User: The target is the GIY-YIG domain of UvrABC system protein C from Dichelobacter nodosus.

Target sequence: TLSGVYQMRDQNGTVLYVGKAKNLRQRLSHYFQKTGLSVKTRALMRAVYDIQTTSTPTEAEALLLENNLIKQYQPKFNI

Starting nanobody, numbered sequentially: QVQLQESGGGLVQTGGSLRLSCKASGRDFSRRPMAWSRQAPGKQREFVASIFPRQSSVYYSGSVKGRFTVSRDNAKETVYLQMNDLKPEDSAVYYCAAMPLENDDEDEDGPAYWGRGTQVTVSS

Reply: Every structure and outcome here is computed, with binding predicted from a model of the interface rather than measured.

User: What does F52A do in the binder's CDR2?

Reply: Computed binding goes down sharply. The F52 ring rests against the target's L28, V48 and I51, and with alanine the complex cannot be modelled reliably. A methyl group probably leaves too much of this hydrophobic patch uncovered. The starting design remains the reference.

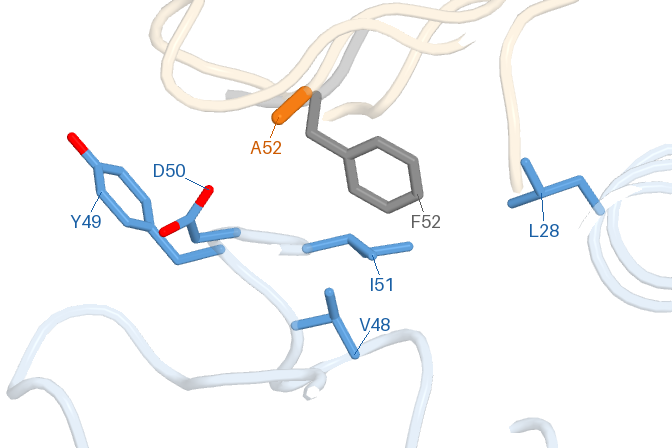
F52A near target L28, V48 and I51, with the old side chain gray, the new one orange and target residues blue. Each close-up shows one of several predicted models, with close polar atoms joined by dashes; the discussion ignores those that don't recur across predictions.

User: How about S50D in CDR2 with D107P in CDR3?

Reply: This candidate ranks far worse. Binder S50 sits against target F32, while D107 has no lasting contact, and no dependable arrangement emerges with both replaced. A charge beside an aromatic ring could be costly, but the proline may also distort CDR3.

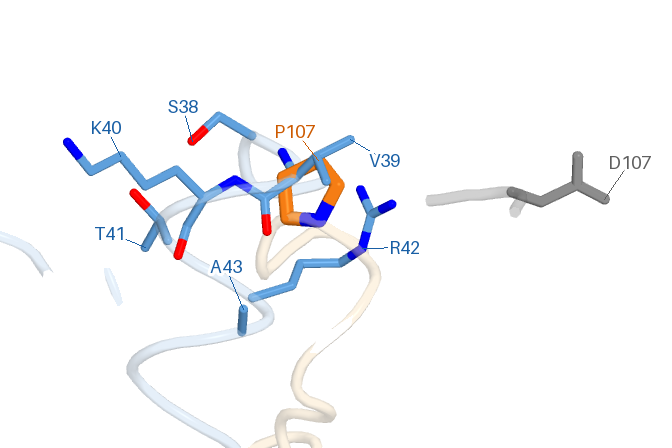
D107P beside target residues S38 to A43.

User: And R31Y in CDR1 together with P53S in CDR2?

Reply: The modelled interaction gets weaker. Binder position 31 only grazes target R46 either way. S53 keeps proline's contact with target Y49 and adds a hydrogen bond to its backbone, but binder R54 loses its own backbone bond there. Serine may loosen the loop, though neither replacement is isolated.

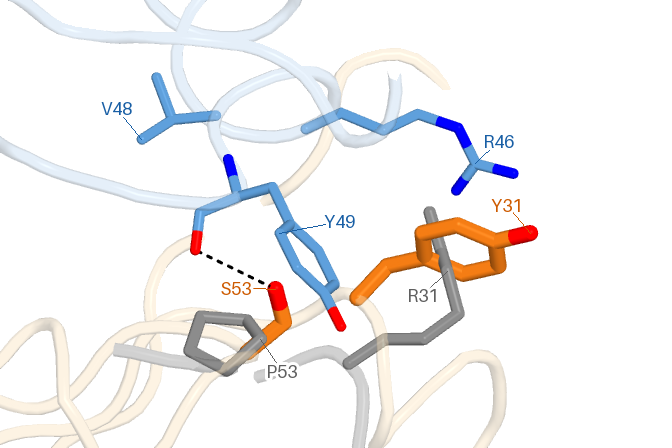
P53S and R31Y with target R46, V48 and Y49.

User: What happens with D105P and E106D in CDR3?

Reply: The candidate ranks better and becomes the reference, so both replacements carry forward. Neither position holds a steady contact with the target before or after, so contacts do not explain the gain. A stiffer or less acidic loop might help, but that is speculation.

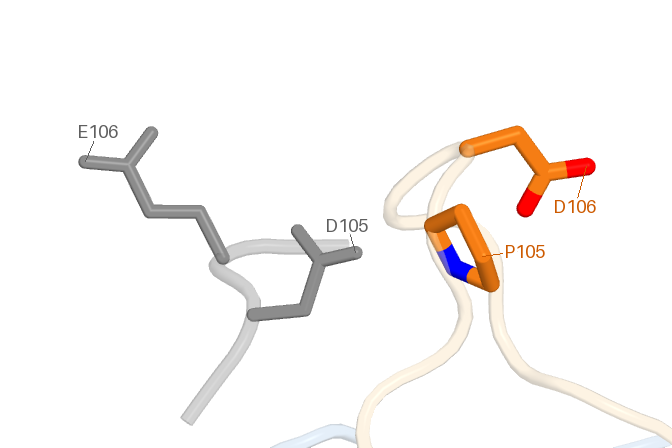
D105P and E106D, with no target residue close enough to draw.

User: What about R54V in CDR2 with D109E in CDR3?

Reply: The pair is predicted to be strongly deleterious. Binder R54 lies along target Y49 and D50, with a backbone hydrogen bond to the first and a salt bridge to the second, whereas D109 just brushes target R42. The candidate has no trustworthy placement. Losing the salt bridge is the likelier cause, though D109E may contribute.

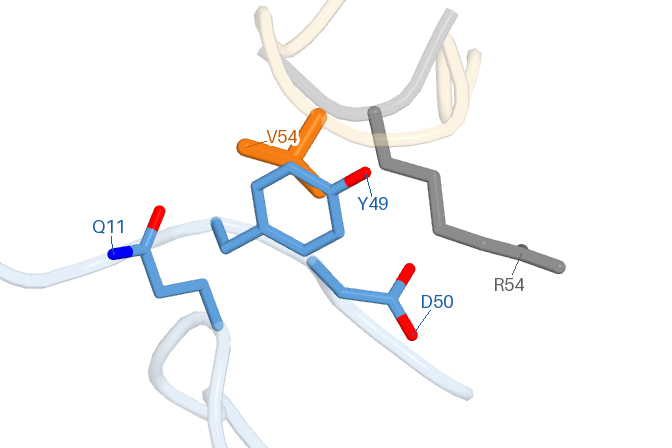
R54V near target Q11, Y49 and D50.

User: How does E102A in CDR3 fare?

Reply: It ranks worse. Binder E102 forms a salt bridge with target R46 in the starting design, but only skims R42 and R46 in the reference. Alanine settles against R46, yet it has no charge, so the loss may reflect a loose attraction between glutamate and these arginines.

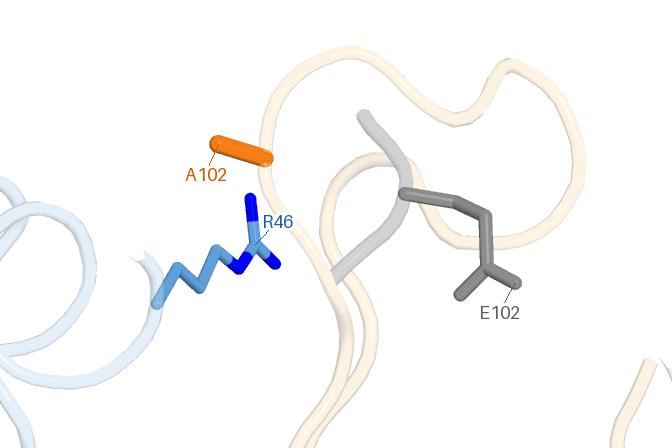
E102A next to target R46.

User: What does P53D do in CDR2?

Reply: The modelled interaction gets much weaker. Binder P53 leans on target Y49, and with aspartate the model finds no convincing complex. Proline may hold the turn in shape, and an acid here could also be repelled by the target's nearby D50.

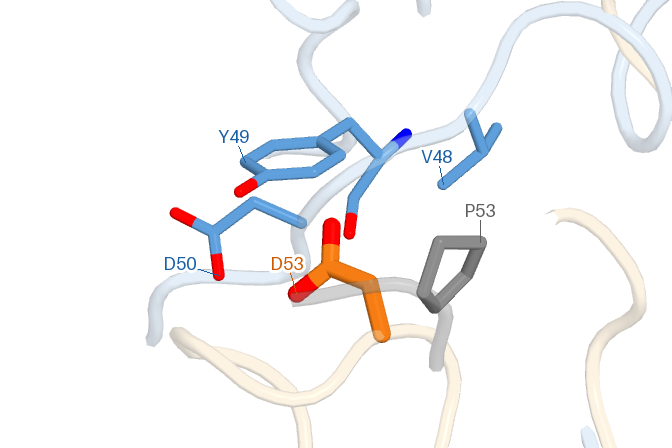
P53D beside target V48, Y49 and D50.

User: And P33W in CDR1?

Reply: That is computed to be unfavorable. Binder P33 touches target F32, while tryptophan also reaches L28, Y31 and M45. However, the nanobody repositions, its F52 loses target L28, and its K65 approaches the like-charged target R25. The large ring seems to gain contacts by disturbing the existing fit.

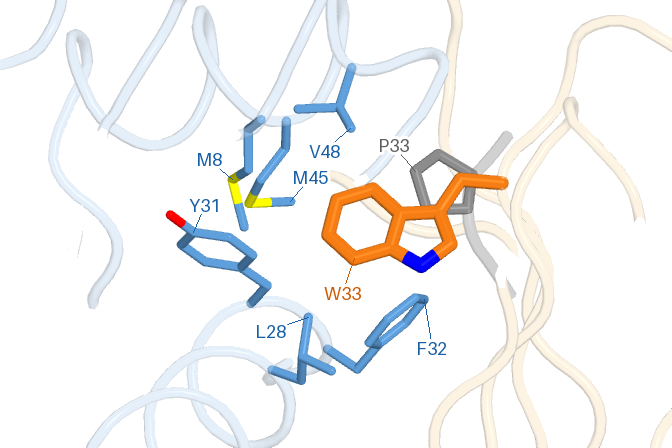
P33W among target L28, Y31, F32 and M45.

User: How does R54Y in CDR2 compare?

Reply: It ranks far worse than the reference. Arginine's contacts with target Y49 and D50 give way to an uncertain placement. Tyrosine is large but, like valine, cannot form the salt bridge, which suggests that the positive charge matters.

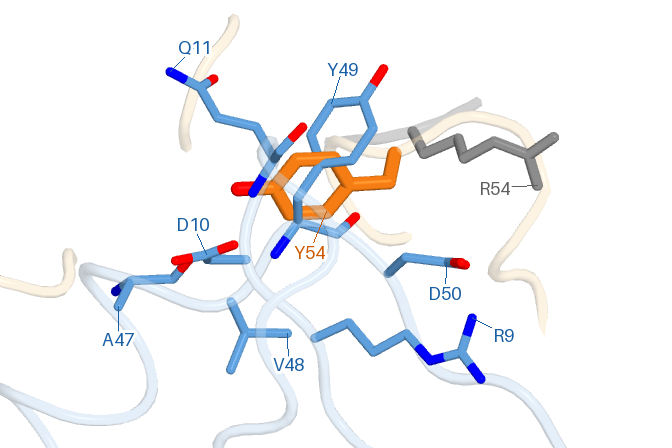
R54Y near target Q11, Y49 and D50.

User: What about S57D, also in CDR2?

Reply: Computed binding falls steeply. Binder S57 sits against target D50 and hydrogen bonds to the backbone of I51, while the aspartate candidate cannot be positioned with any certainty. It would put two negative charges side by side, and probably loses the hydrogen bond too.

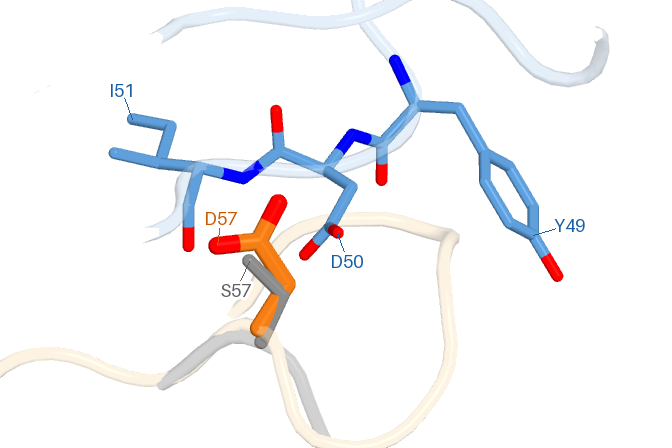
S57D beside target Y49, D50 and I51.

User: And S50L in CDR2?

Reply: This replacement is computed to be highly unfavorable. Serine fits against target F32, but leucine yields no reliable complex, although its chemistry should suit an aromatic neighbor. Taken with the aspartate candidate, this suggests there is room only for a small side chain.

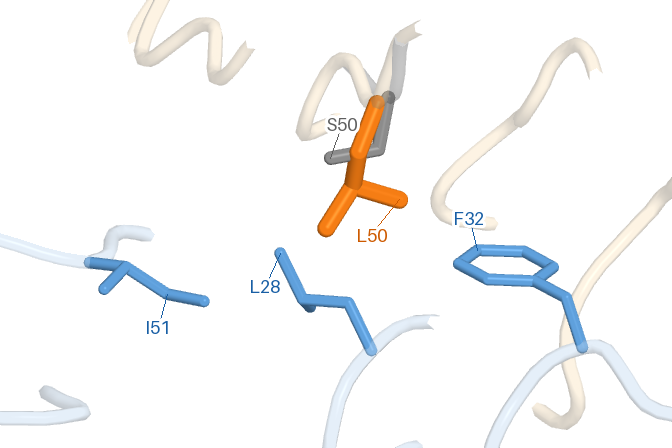
S50L near target L28, F32 and I51.

User: What does M99V do in CDR3?

Reply: Computed binding goes up, and V99 joins the reference. Methionine touches target Y31, F32, L37 and M45, while valine keeps only F32 and M45. In exchange, binder L101 meets target M45, P111 meets target K34, and A112 forms a backbone hydrogen bond with target Q33. The shorter side chain probably lets the loop settle closer.

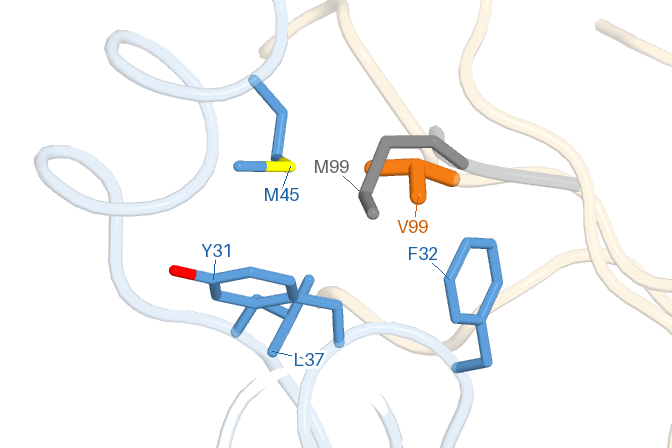
M99V with target Y31, F32, L37 and M45.

User: How about E102P with D104E, both in CDR3?

Reply: The candidate ranks worse. Binder E102 had only faint contact with the target and D104 nothing steady, and now both positions hydrogen bond to target R46 through their backbones. But the nanobody moves, breaking the backbone bond between its R54 and target Y49 and parting its Y59 from target R25. Those losses may outweigh the gains.

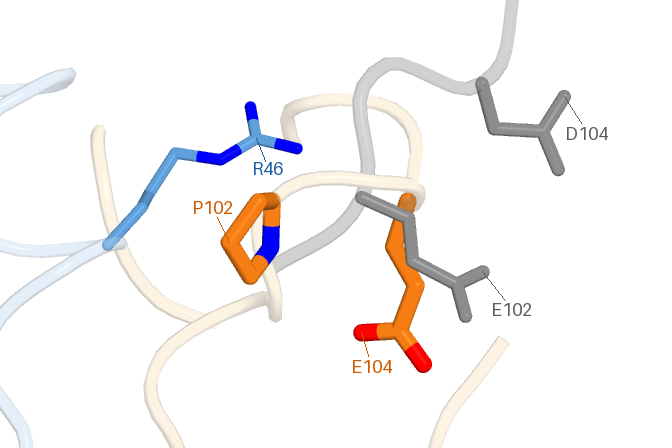
E102P and D104E near target R46.

User: And D104E alone?

Reply: The modelled interaction becomes far weaker. The previously unengaged position again gains a backbone hydrogen bond to target R46, but the binder sits differently. Its P100, L101 and P111 lose target R42, M45 and K34 respectively. Even one extra methylene appears enough to pull CDR3 out of place.

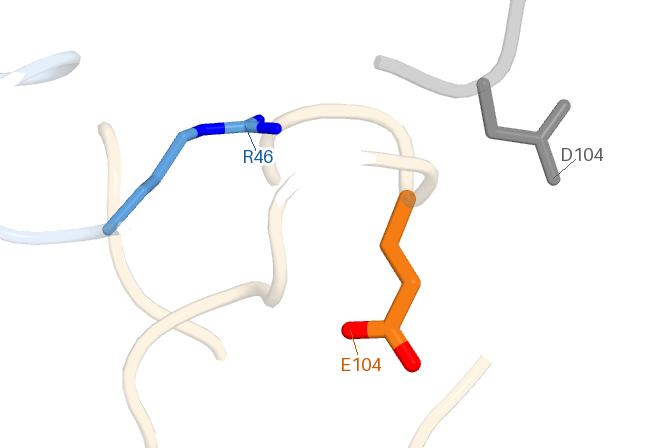
D104E near target R46.

User: What if D104E comes with A112L in CDR3?

Reply: Predicted binding drops heavily. E104 makes the same bond to target R46, and L112 keeps alanine's contact with target F32 but loses the backbone bond to Q33. Binder F47 and Y59 also leave target L28 and R25. D104E is already costly alone, so leucine's share is unclear.

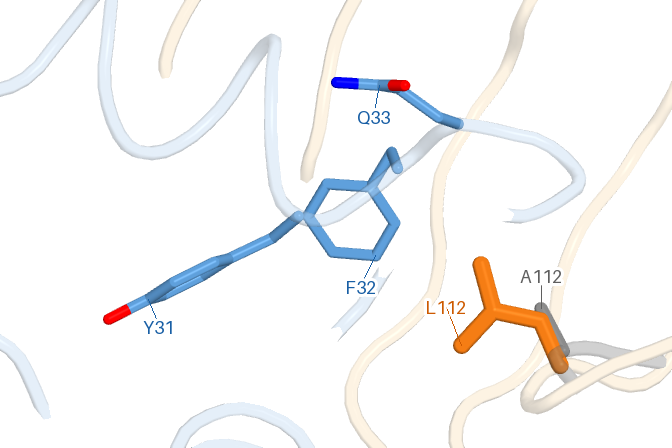
A112L beside target Y31, F32 and Q33.

User: And A112L paired with E102P?

Reply: Together they are predicted to be deleterious. P102 presses against target R46, which glutamate only skimmed, and L112 again touches F32 without bonding to Q33. The binder reorients, loosening the hold of its R54, S57 and Y59 on the target. Either replacement could contribute.

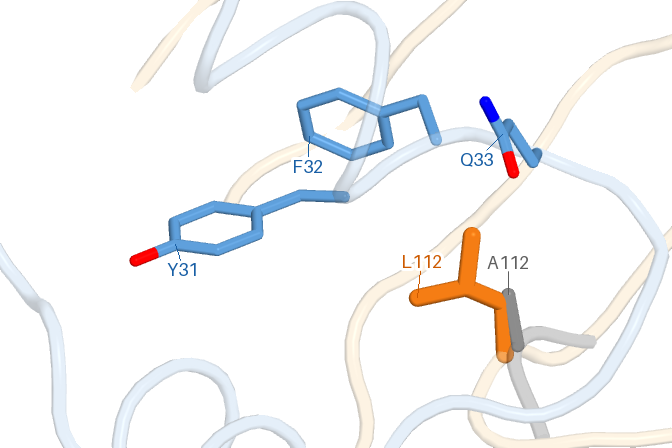
A112L with target Y31, F32 and Q33.

User: What does E102P do by itself?

Reply: It ranks far worse. Proline again gains close contact with target R46 while the nanobody changes position, and binder R54 loses its backbone bond to target Y49, S57 leaves target D50, and Y59 leaves target R25. Proline lacks charge, as alanine does, and may also constrain the loop. The contacts do not explain why adding D104E or A112L softens the loss.

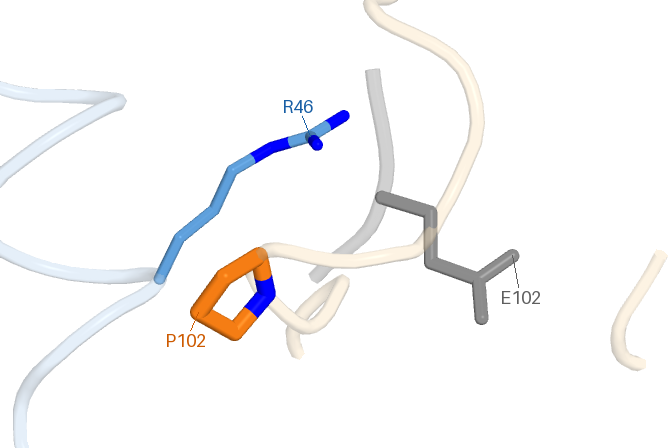
E102P next to target R46.

User: How about V58T in CDR2 with E102P?

Reply: Computed binding goes down a long way. Binder position 58 has no stable target contact with either residue. P102 meets target R46 and binder D104 gains a backbone bond to it, but P100, L101 and A112 lose their links to target R42, M45 and Q33. The outcome resembles E102P alone, so threonine offers no evident rescue.

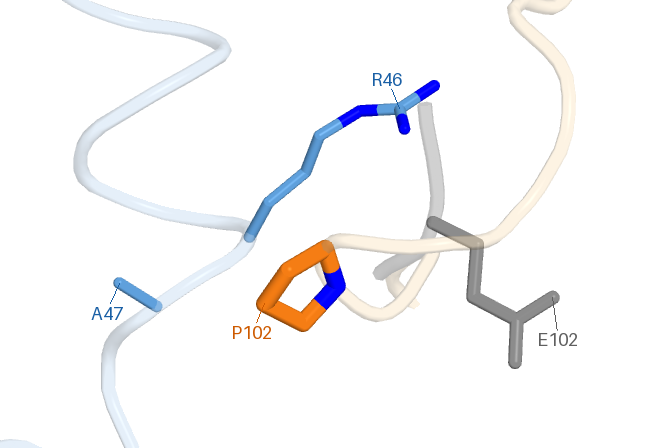
E102P near target R46 and A47.

User: Which design comes out best overall?

Reply: The reference carrying M99V, D105P and E106D. It ranks far better than the start, and its predicted interface is moderately confident.

Its sequence: QVQLQESGGGLVQTGGSLRLSCKASGRDFSRRPMAWSRQAPGKQREFVASIFPRQSSVYYSGSVKGRFTVSRDNAKETVYLQMNDLKPEDSAVYYCAAVPLENDPDDEDGPAYWGRGTQVTVSS

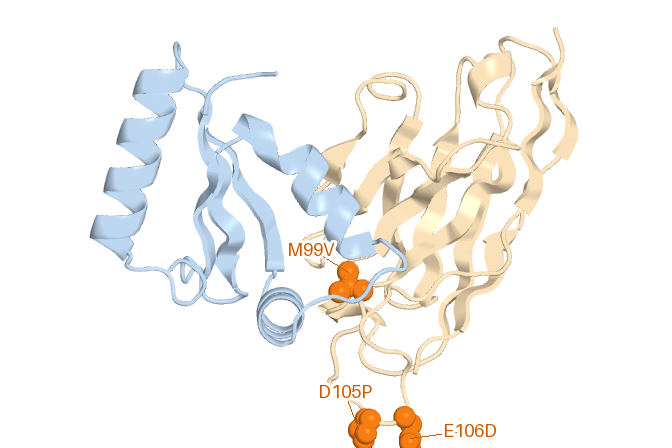
The whole final complex, with the target pale blue, the binder pale orange and side chains that differ from the start as orange spheres.

User: What does this target want from a binder?

Reply: The predictions favor a well-fitted hydrophobic center. Binder F52 supplies a large ring against target L28, M45, V48 and I51, with F47 and Y59 covering the helix around L28. Near target F32, compact side chains do better: serine over leucine at binder position 50, proline over tryptophan at 33, and valine over methionine at 99.

Along the target strand from Y49 to I51, they favor the rigid P53, the positive R54 to pair with target D50, and the small, neutral S57 to bond with the backbone. Acids at binder positions 53 and 57, and uncharged residues at 54, are best avoided.

In CDR3, the predictions favor keeping the acidic E102 and the short D104, along with the P105 and D106 pair, whose benefit remains unexplained. The final design also has backbone bonds from binder G110 and A112 to target L37 and Q33. They disfavor E102A, E102P and D104E, whose added contacts with target R46 all come with weaker computed binding.